# Fitting a minibinder to a Vibrio OGFr domain protein

A tryptophan stands out at this binding site, sharing a short helix with a phenylalanine and a tyrosine, between loops rich in histidines and charged residues. The target is an opioid growth factor receptor (OGFr) conserved domain-containing protein from Vibrio, and the binder has 67 residues and three helices. All structures and binding outcomes here are computational estimates, not measurements.

Target sequence: MKTVCQFMLGLEPDHKGRRIEQIWALDSFWLEYDHEYIQWLFPIDTPSRFHSHSPIACQSTQDYFCACEVLREAQLHSLGMMLDFFGMRFFGNSIVPKEDLNMRDHSWLKATDHNHLRISRIIRSLALLGQLELSQTFQMAMLKAAREQGEVNEETLGYWRQANLIEEMISE

Starting binder: GGRMDDFKTMVKYYRRAPAQTVRDELAYLEWFFPMAEDKSVRAFLRLILKELRIILPEAEARDARNQ

Here is the predicted structure of the unmutated complex.
């Protein structure tokens, strides 16, 4: 079983020695400024351009997630944490804004923000790891909230729309 | 854990990391620091920067010994 799957099960730590439960307990400061935990919670199919601690959602990992509910449940828990961080929440089978969603406290609503890459990564990772419906639900909710309450650049919105397109290189 | 426990975990990691890993984190946080508007956030970022700046020469010396 790949290291990222063992991490998701709580059996092995990330590259910094943190188990997934410790990451779920991070406060808002660390959720904002630690730029590496997201790679372990939401692995994707391409390596980090700069350095290689990032686990890869290889085909074997994708197959394990499709076959194992416990792995998918761990990623769902991680999504819930990130939703709360983004000022969003689950509502039945949907994702909706919390009452306090606003641009001052949730900078991802701004024209440019480093969280835009995190949102793109989440959309893609869910789709790769056997949770396409959840990926589409999150994607639609974030696009809707960005249009209704934010100033997110159209280029960024385009990336979010394309993030769960798998199999082909539709753009360059 | 609390914020300080997570800080201690971060420090423990960087004290054992290659010097390039420490330099990359310093570069990131120095780039990001001016974008943080909250006074208490900036104060804590300064604490992190200070610690990484102490760690860097130690990491460089360690990398040199392992050549």
């Amino acid at each position: 079983m790949k290291t990222v799957c063992q991490f998701m099960l709580g059996l092995e730590p990330d590259h910094k020695g943190r188990r997934i439960e410790q990451i779920w307990a991070l406060d808002s400061f660390w959720l904002e400024y630690d730029h590496e935990y997201i790679q372990w919670l939401f692995p994707i199919d391409t390596p980090s351009r700069f350095h290689s601690h990032s686990p890869i959602a290889c085909q074997s990992t994708q197959d394990y997630f499709c076959a194992c509910e416990v792995l998918r449940e761990a990623q769902l828990h991680s999504l819930g944490m990130m939703l709360d961080f983004f000022g969003m929440r689950f509502f039945g089978n949907s994702i909706v804004p919390k009452e306090d969603l606003n641009m001052r406290d949730h900078s991802w609503l701004k024209a440019t923000d480093h969280n835009h890459l995190r949102i793109s990564r989440i959309i893609r990772s869910l789709a790769l790891l056997g949770q396409l419906e959840l990926s589409q639900t999150f994607q639609m909710a974030m696009l809707k909230a960005a249009r209704e309450q934010g100033e997110v650049n159209e280029e960024t919105l385009g990336y979010w729309r394309q993030a769960n397109l798998i199999e082909e290189m539709i753009s360059e | 854990g609390g914020r300080m426990d997570d800080f201690k975990t971060m420090v423990k990691y960087y004290r054992r990391a290659p010097a390039q890993t420490v330099r990359d984190e310093l570069a990131y946080l120095e780039w990001f620091f001016p974008m943080a508007e909250d006074k208490s956030v900036r104060a804590f970022l300064r604490l992190i920067l200070k610690e990484l700046r102490i760690i860097l020469p130690e990491a460089e010396a360690r990398d040199a010994r392992n050549q």

Each trial changes the best design so far, initially the starting binder, and is compared with it. Substitutions are always in the binder.

## Met10 to Trp and Tyr13 to Asp

Q: In helix 1, Met10 rests on target Trp30, and Tyr13 lies against target His15 and Lys16. Is binding gained or reduced with Met10 to Trp and Tyr13 to Asp?

A: Reduced, by prediction. The variant cannot be placed reliably on the target, so its contacts are unknown, and neither substitution can be blamed alone.

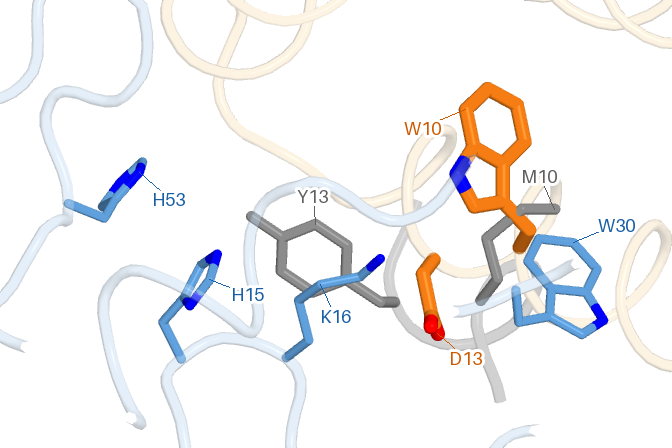
Met10 to Trp and Tyr13 to Asp, with old side chains in gray, new ones in orange, and target His15, Lys16, Trp30 and His53 in blue. Here and below, any dashes link polar atoms that lie close in one sampled model; some don't hold up in repeat predictions, and the text doesn't count them.

## Arg3 to His and Asp24 to Thr

Q: Arg3 in helix 1 touches target Asp27, Phe29 and Trp30, with a salt bridge to Asp27 and a backbone hydrogen bond to Trp30. Asp24 in helix 2 makes no lasting target contact. Do Arg3 to His and Asp24 to Thr improve recognition?

A: No, predicted recognition worsens. No dependable binding geometry emerges. Histidine, shorter and mostly neutral, probably cannot keep the salt bridge, though the threonine may also contribute.

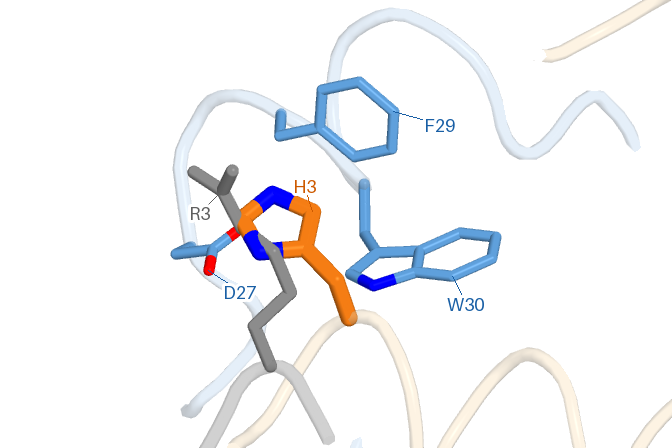
Arg3 to His, beside target Asp27, Phe29 and Trp30.

## Tyr28 to Leu

Q: Tyr28 in helix 2 leans against target His35. Would Tyr28 to Leu hurt how this binder sticks?

A: Yes, it is predicted to hurt. The binder's placement becomes uncertain. A flat aromatic ring may suit the target histidine better than a branched aliphatic chain does.

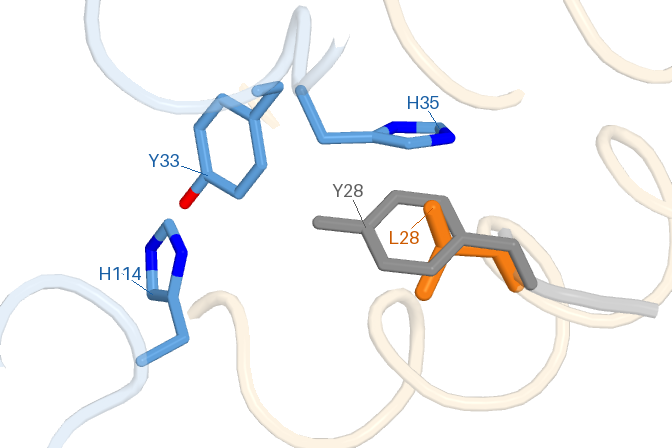
Tyr28 to Leu, with target Tyr33, His35 and His114.

## Met35 to Asp and Phe44 to Met

Q: Met35 in helix 2 has no consistent target partner, while Phe44 in helix 3 meets target Phe29 and Trp30. Assume Met35 to Asp and Phe44 to Met are introduced. Is binding predicted to drop?

A: No, it is predicted to rise, and both are carried forward. Binder Asp35 stays off the interface, and Met44 meets the same target rings. Flexible methionine may fit them more easily, but the two substitutions' effects cannot be separated.

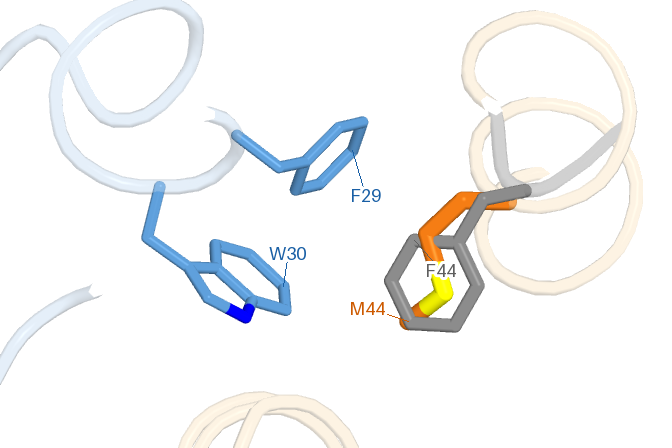
Phe44 to Met, beside target Phe29 and Trp30.

## Phe7 to Ile

Q: Phe7 in helix 1 now only grazes target Trp30. Should I prioritize Phe7 to Ile when choosing binders to make?

A: No, predicted binding falls sharply. The model finds no convincing arrangement of the complex. So light a contact does not explain the loss; the ring may also support the binder's own fold.

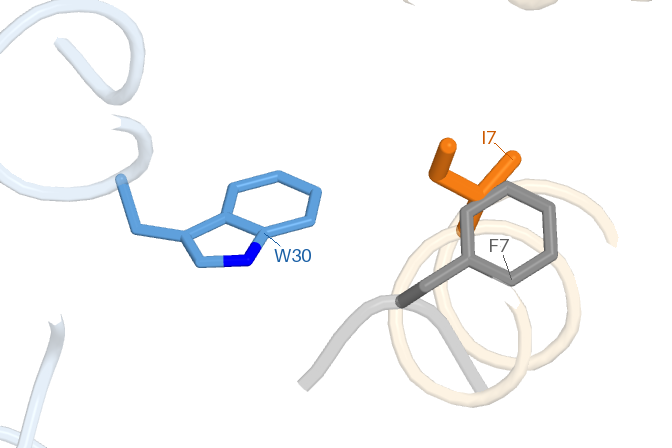
Phe7 to Ile, next to target Trp30.

## Arg3 to Val

Q: Binder Arg3 still forms its salt bridge with target Asp27 and lies along Phe29 and Trp30. Would the Arg3 to Val variant bind better or worse than the best design so far?

A: Far worse, by prediction. Its contacts cannot be assigned with confidence. Valine lacks arginine's reach and charge, and the earlier histidine result fits a need for those properties.

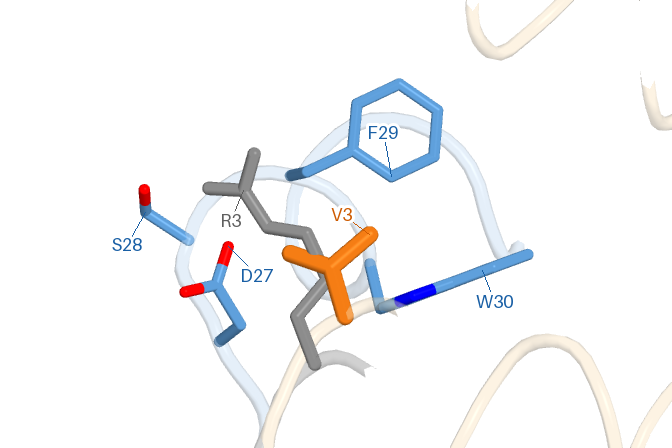
Arg3 to Val, with target Asp27, Ser28, Phe29 and Trp30.

## Tyr13 to Glu

Q: Binder Tyr13 sits against the target loop at His15 and Lys16. Is binding gained or reduced with Tyr13 to Glu?

A: Predicted binding is greatly reduced. No reliable complex emerges. A negative charge near lysine might look attractive, but it apparently cannot replace the broad surface of the ring.

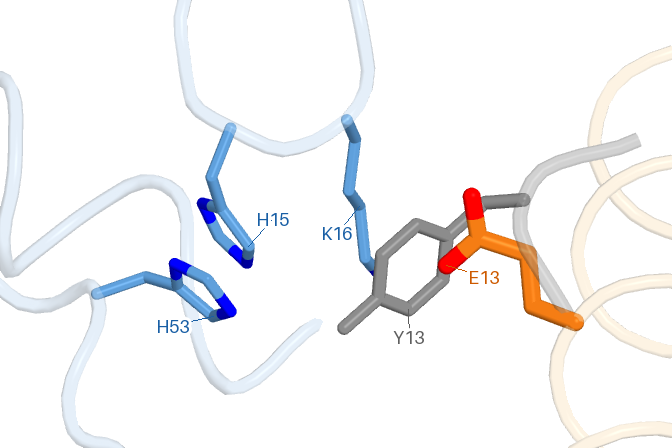
Tyr13 to Glu, with target His15, Lys16 and His53.

## Val41 to Ala

Q: Val41 in helix 3 touches target Phe29 and Tyr33. Does Val41 to Ala confer improved recognition of the target?

A: Yes, predicted recognition improves, and Ala41 is kept. Alanine reaches both rings, although binder Met44 loses contact with target Trp30. Removing valine's branches may let the helix settle more comfortably against this aromatic surface.

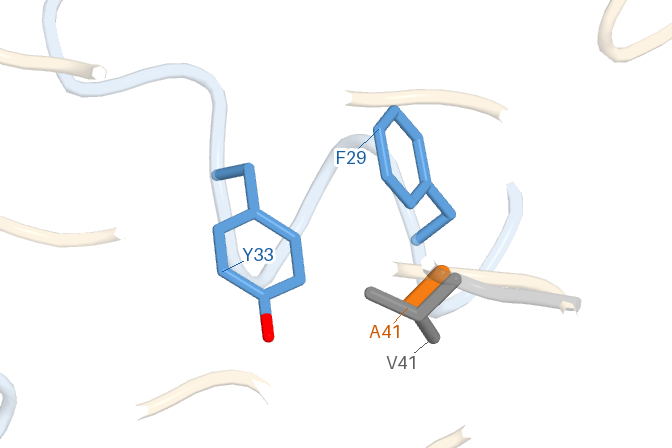
Val41 to Ala, beside target Phe29 and Tyr33.

## Leu29 to Ala

Q: Leu29 in helix 2 just brushes target Tyr33. Would Leu29 to Ala hurt how the binder sticks?

A: No, it is predicted to help greatly, and Ala29 joins the best design so far. Alanine sits against target Tyr33, binder Glu25 gains a hydrogen bond to that tyrosine, and binder Tyr28 now touches it and hydrogen-bonds to its backbone. Binder Ala41 loses its contact with it. Leucine's bulk probably keeps helix 2 too distant for these bonds to form.

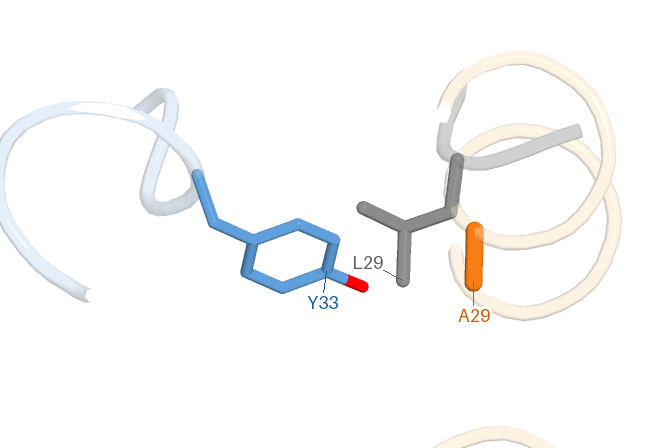
Leu29 to Ala, next to target Tyr33.

## Ala29 to Tyr

Q: Binder Ala29 nestles against target Tyr33. Assume Ala29 to Tyr is introduced. Is binding predicted to drop?

A: Yes, it is predicted to drop steeply. The new ring touches target Tyr33, but binder Glu25 loses its hydrogen bond there, and binder Tyr28 no longer rests against it. Glu25 also ends up near the like charge of target Glu36. Binder Tyr14 gains contact with target Lys16, while binder Thr9 leaves target Arg18. The added bulk seems to push the interface out of alignment.

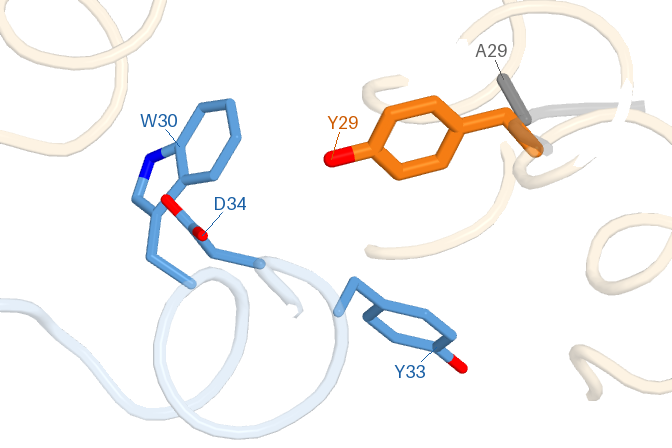
Ala29 to Tyr, with target Trp30, Tyr33 and Asp34.

## Phe7 to His and Tyr28 to Phe

Q: Binder Phe7 rests on target Trp30. Binder Tyr28 touches target Tyr33 and His35 and hydrogen-bonds to the Tyr33 backbone. Should I prioritize Phe7 to His with Tyr28 to Phe?

A: No, predicted binding falls. Both new rings keep the same neighbors, but phenylalanine has no hydroxyl, and the backbone hydrogen bond disappears. That loss, histidine's greater polarity, or both could be responsible.

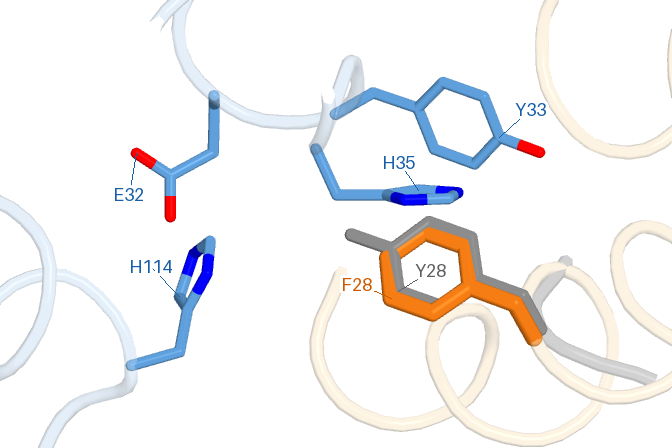
Tyr28 to Phe, with target Glu32, Tyr33, His35 and His114.

## Tyr13 to Gln

Q: Binder Tyr13 spans target His15 and Lys16. Would the Tyr13 to Gln variant bind better or worse than the best design so far?

A: Worse, in the prediction. Glutamine keeps Lys16 but loses His15, and binder Thr9 parts from target Arg18. Since neutral and acidic replacements both fare poorly, the ring itself probably matters.

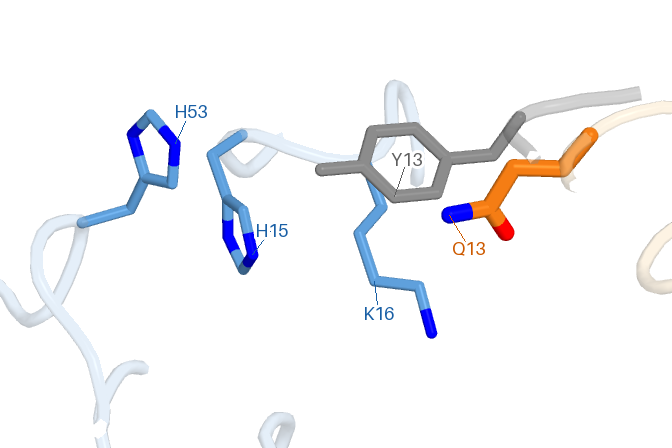
Tyr13 to Gln, with target His15, Lys16 and His53.

## Tyr14 to Asp

Q: Tyr14 in helix 1 makes only glancing contact with target Lys16 and Glu36. Is binding gained or reduced with Tyr14 to Asp?

A: Much reduced, as computed. Aspartate finds no stable target partner. Binder Tyr13 loses target His15 and Lys16, and binder Glu25 loses its hydrogen bond to target Tyr33, while binder Met10 picks up target Arg18, Leu26 and Asp34. This suggests that the binder shifts, perhaps because target Glu36 repels the new charge.

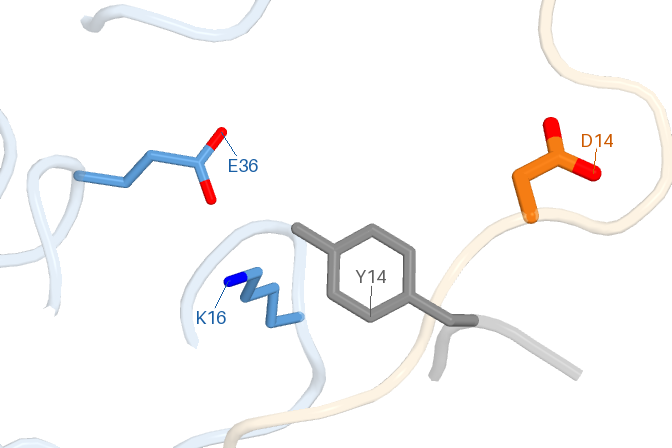
Tyr14 to Asp, with target Lys16 and Glu36.

## Met10 to Phe and Arg15 to Lys

Q: In helix 1, Met10 touches target Trp30, and Arg15 has no regular target contact. Do Met10 to Phe and Arg15 to Lys improve recognition?

A: No, predicted recognition is about the same, so neither is kept. Binder Phe10 reaches target Tyr33 as well as Trp30, Lys15 stays off the interface, and binder Tyr14 gains a hydrogen bond to target Lys16. However, binder Arg3 and Met44 no longer press against Trp30. The gains and losses may cancel.

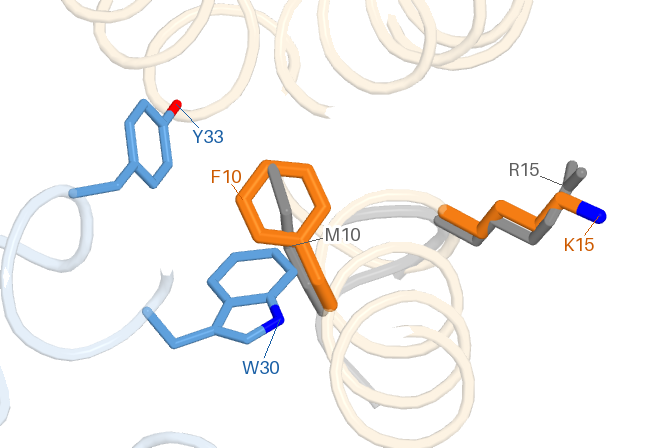
Met10 to Phe and Arg15 to Lys, with target Trp30 and Tyr33.

## Ala29 to Thr and Ile48 to Val

Q: Binder Ala29 meets target Tyr33, and Ile48 in helix 3 lies across target Phe29, Trp30 and Tyr33. Would Ala29 to Thr with Ile48 to Val hurt binding?

A: No real effect is predicted, and the best design so far stands. Threonine keeps the Tyr33 contact and adds a hydrogen bond to it, while the shorter valine loses Phe29 and only skims the other rings. One change may offset the other, or both may be tolerated.

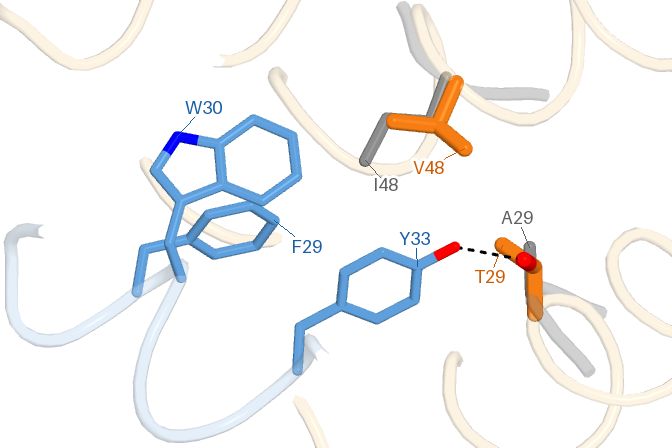
Ile48 to Val and Ala29 to Thr, with target Phe29, Trp30 and Tyr33.

## Asp6 to Asn

Q: Asp6 in helix 1 touches target Leu26 and Trp30. Assume Asp6 to Asn is introduced. Is binding predicted to drop?

A: No, it is predicted to stay level, and Asp6 remains. Asparagine preserves those contacts and adds a hydrogen bond to target Arg18. Shape may matter more than charge here.

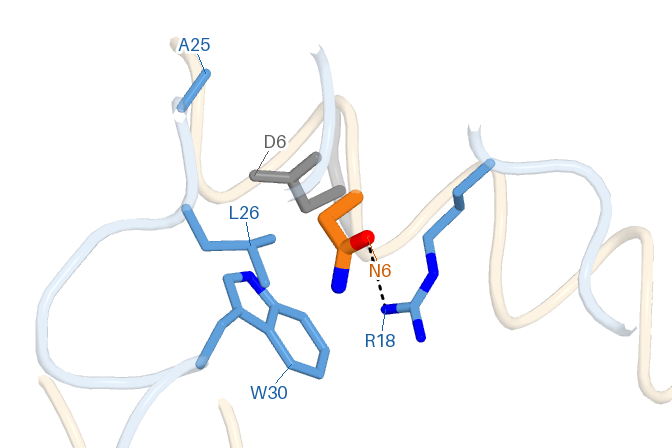
Asp6 to Asn, with target Arg18, Ala25, Leu26 and Trp30.

## Leu29 to Ala, Met35 to Asp, Val41 to Ala and Phe44 to Met together

The overall best design carries these four substitutions. Its interface is modelled with confidence, and its predicted binding is far better than the starting binder's.

Final sequence: GGRMDDFKTMVKYYRRAPAQTVRDELAYAEWFFPDAEDKSARAMLRLILKELRIILPEAEARDARNQ

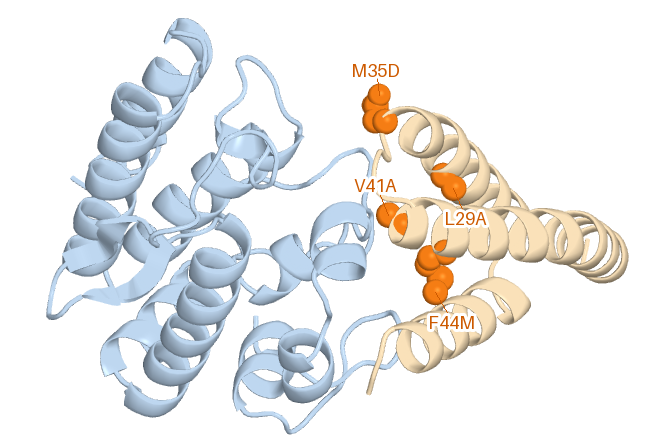
The whole final complex, with the target in pale blue, the binder in pale orange, and side chains that differ from the start as orange spheres.

## What this target wants from a binder

The predictions favor a close, uncrowded fit around target Phe29, Trp30 and Tyr33. Binder Phe7, Met10, Phe32, Met44, Leu45 and Ile48 supply the hydrophobic surface, although Met44 is tested only alongside Asp35, and Phe32 and Leu45 are never varied. Binder positions 29 and 41 do best when small. With Ala29, binder Glu25 hydrogen-bonds to target Tyr33 as well as His35, and binder Tyr28 reaches the Tyr33 backbone.

Around this center, the predictions favor a long, positive arginine at binder position 3 for target Asp27, and tyrosines at positions 13 and 14 beside the target's His15 and Lys16 loop. Binder position 6 accepts aspartate or asparagine.

They argue against bulky residues at binder position 29, short uncharged ones at 3, acidic ones at 13 or 14, and removing the rings at 7, 13 or 28. A light contact does not make a residue safe to replace: the largest predicted gain and some large losses come from side chains that scarcely reach the target.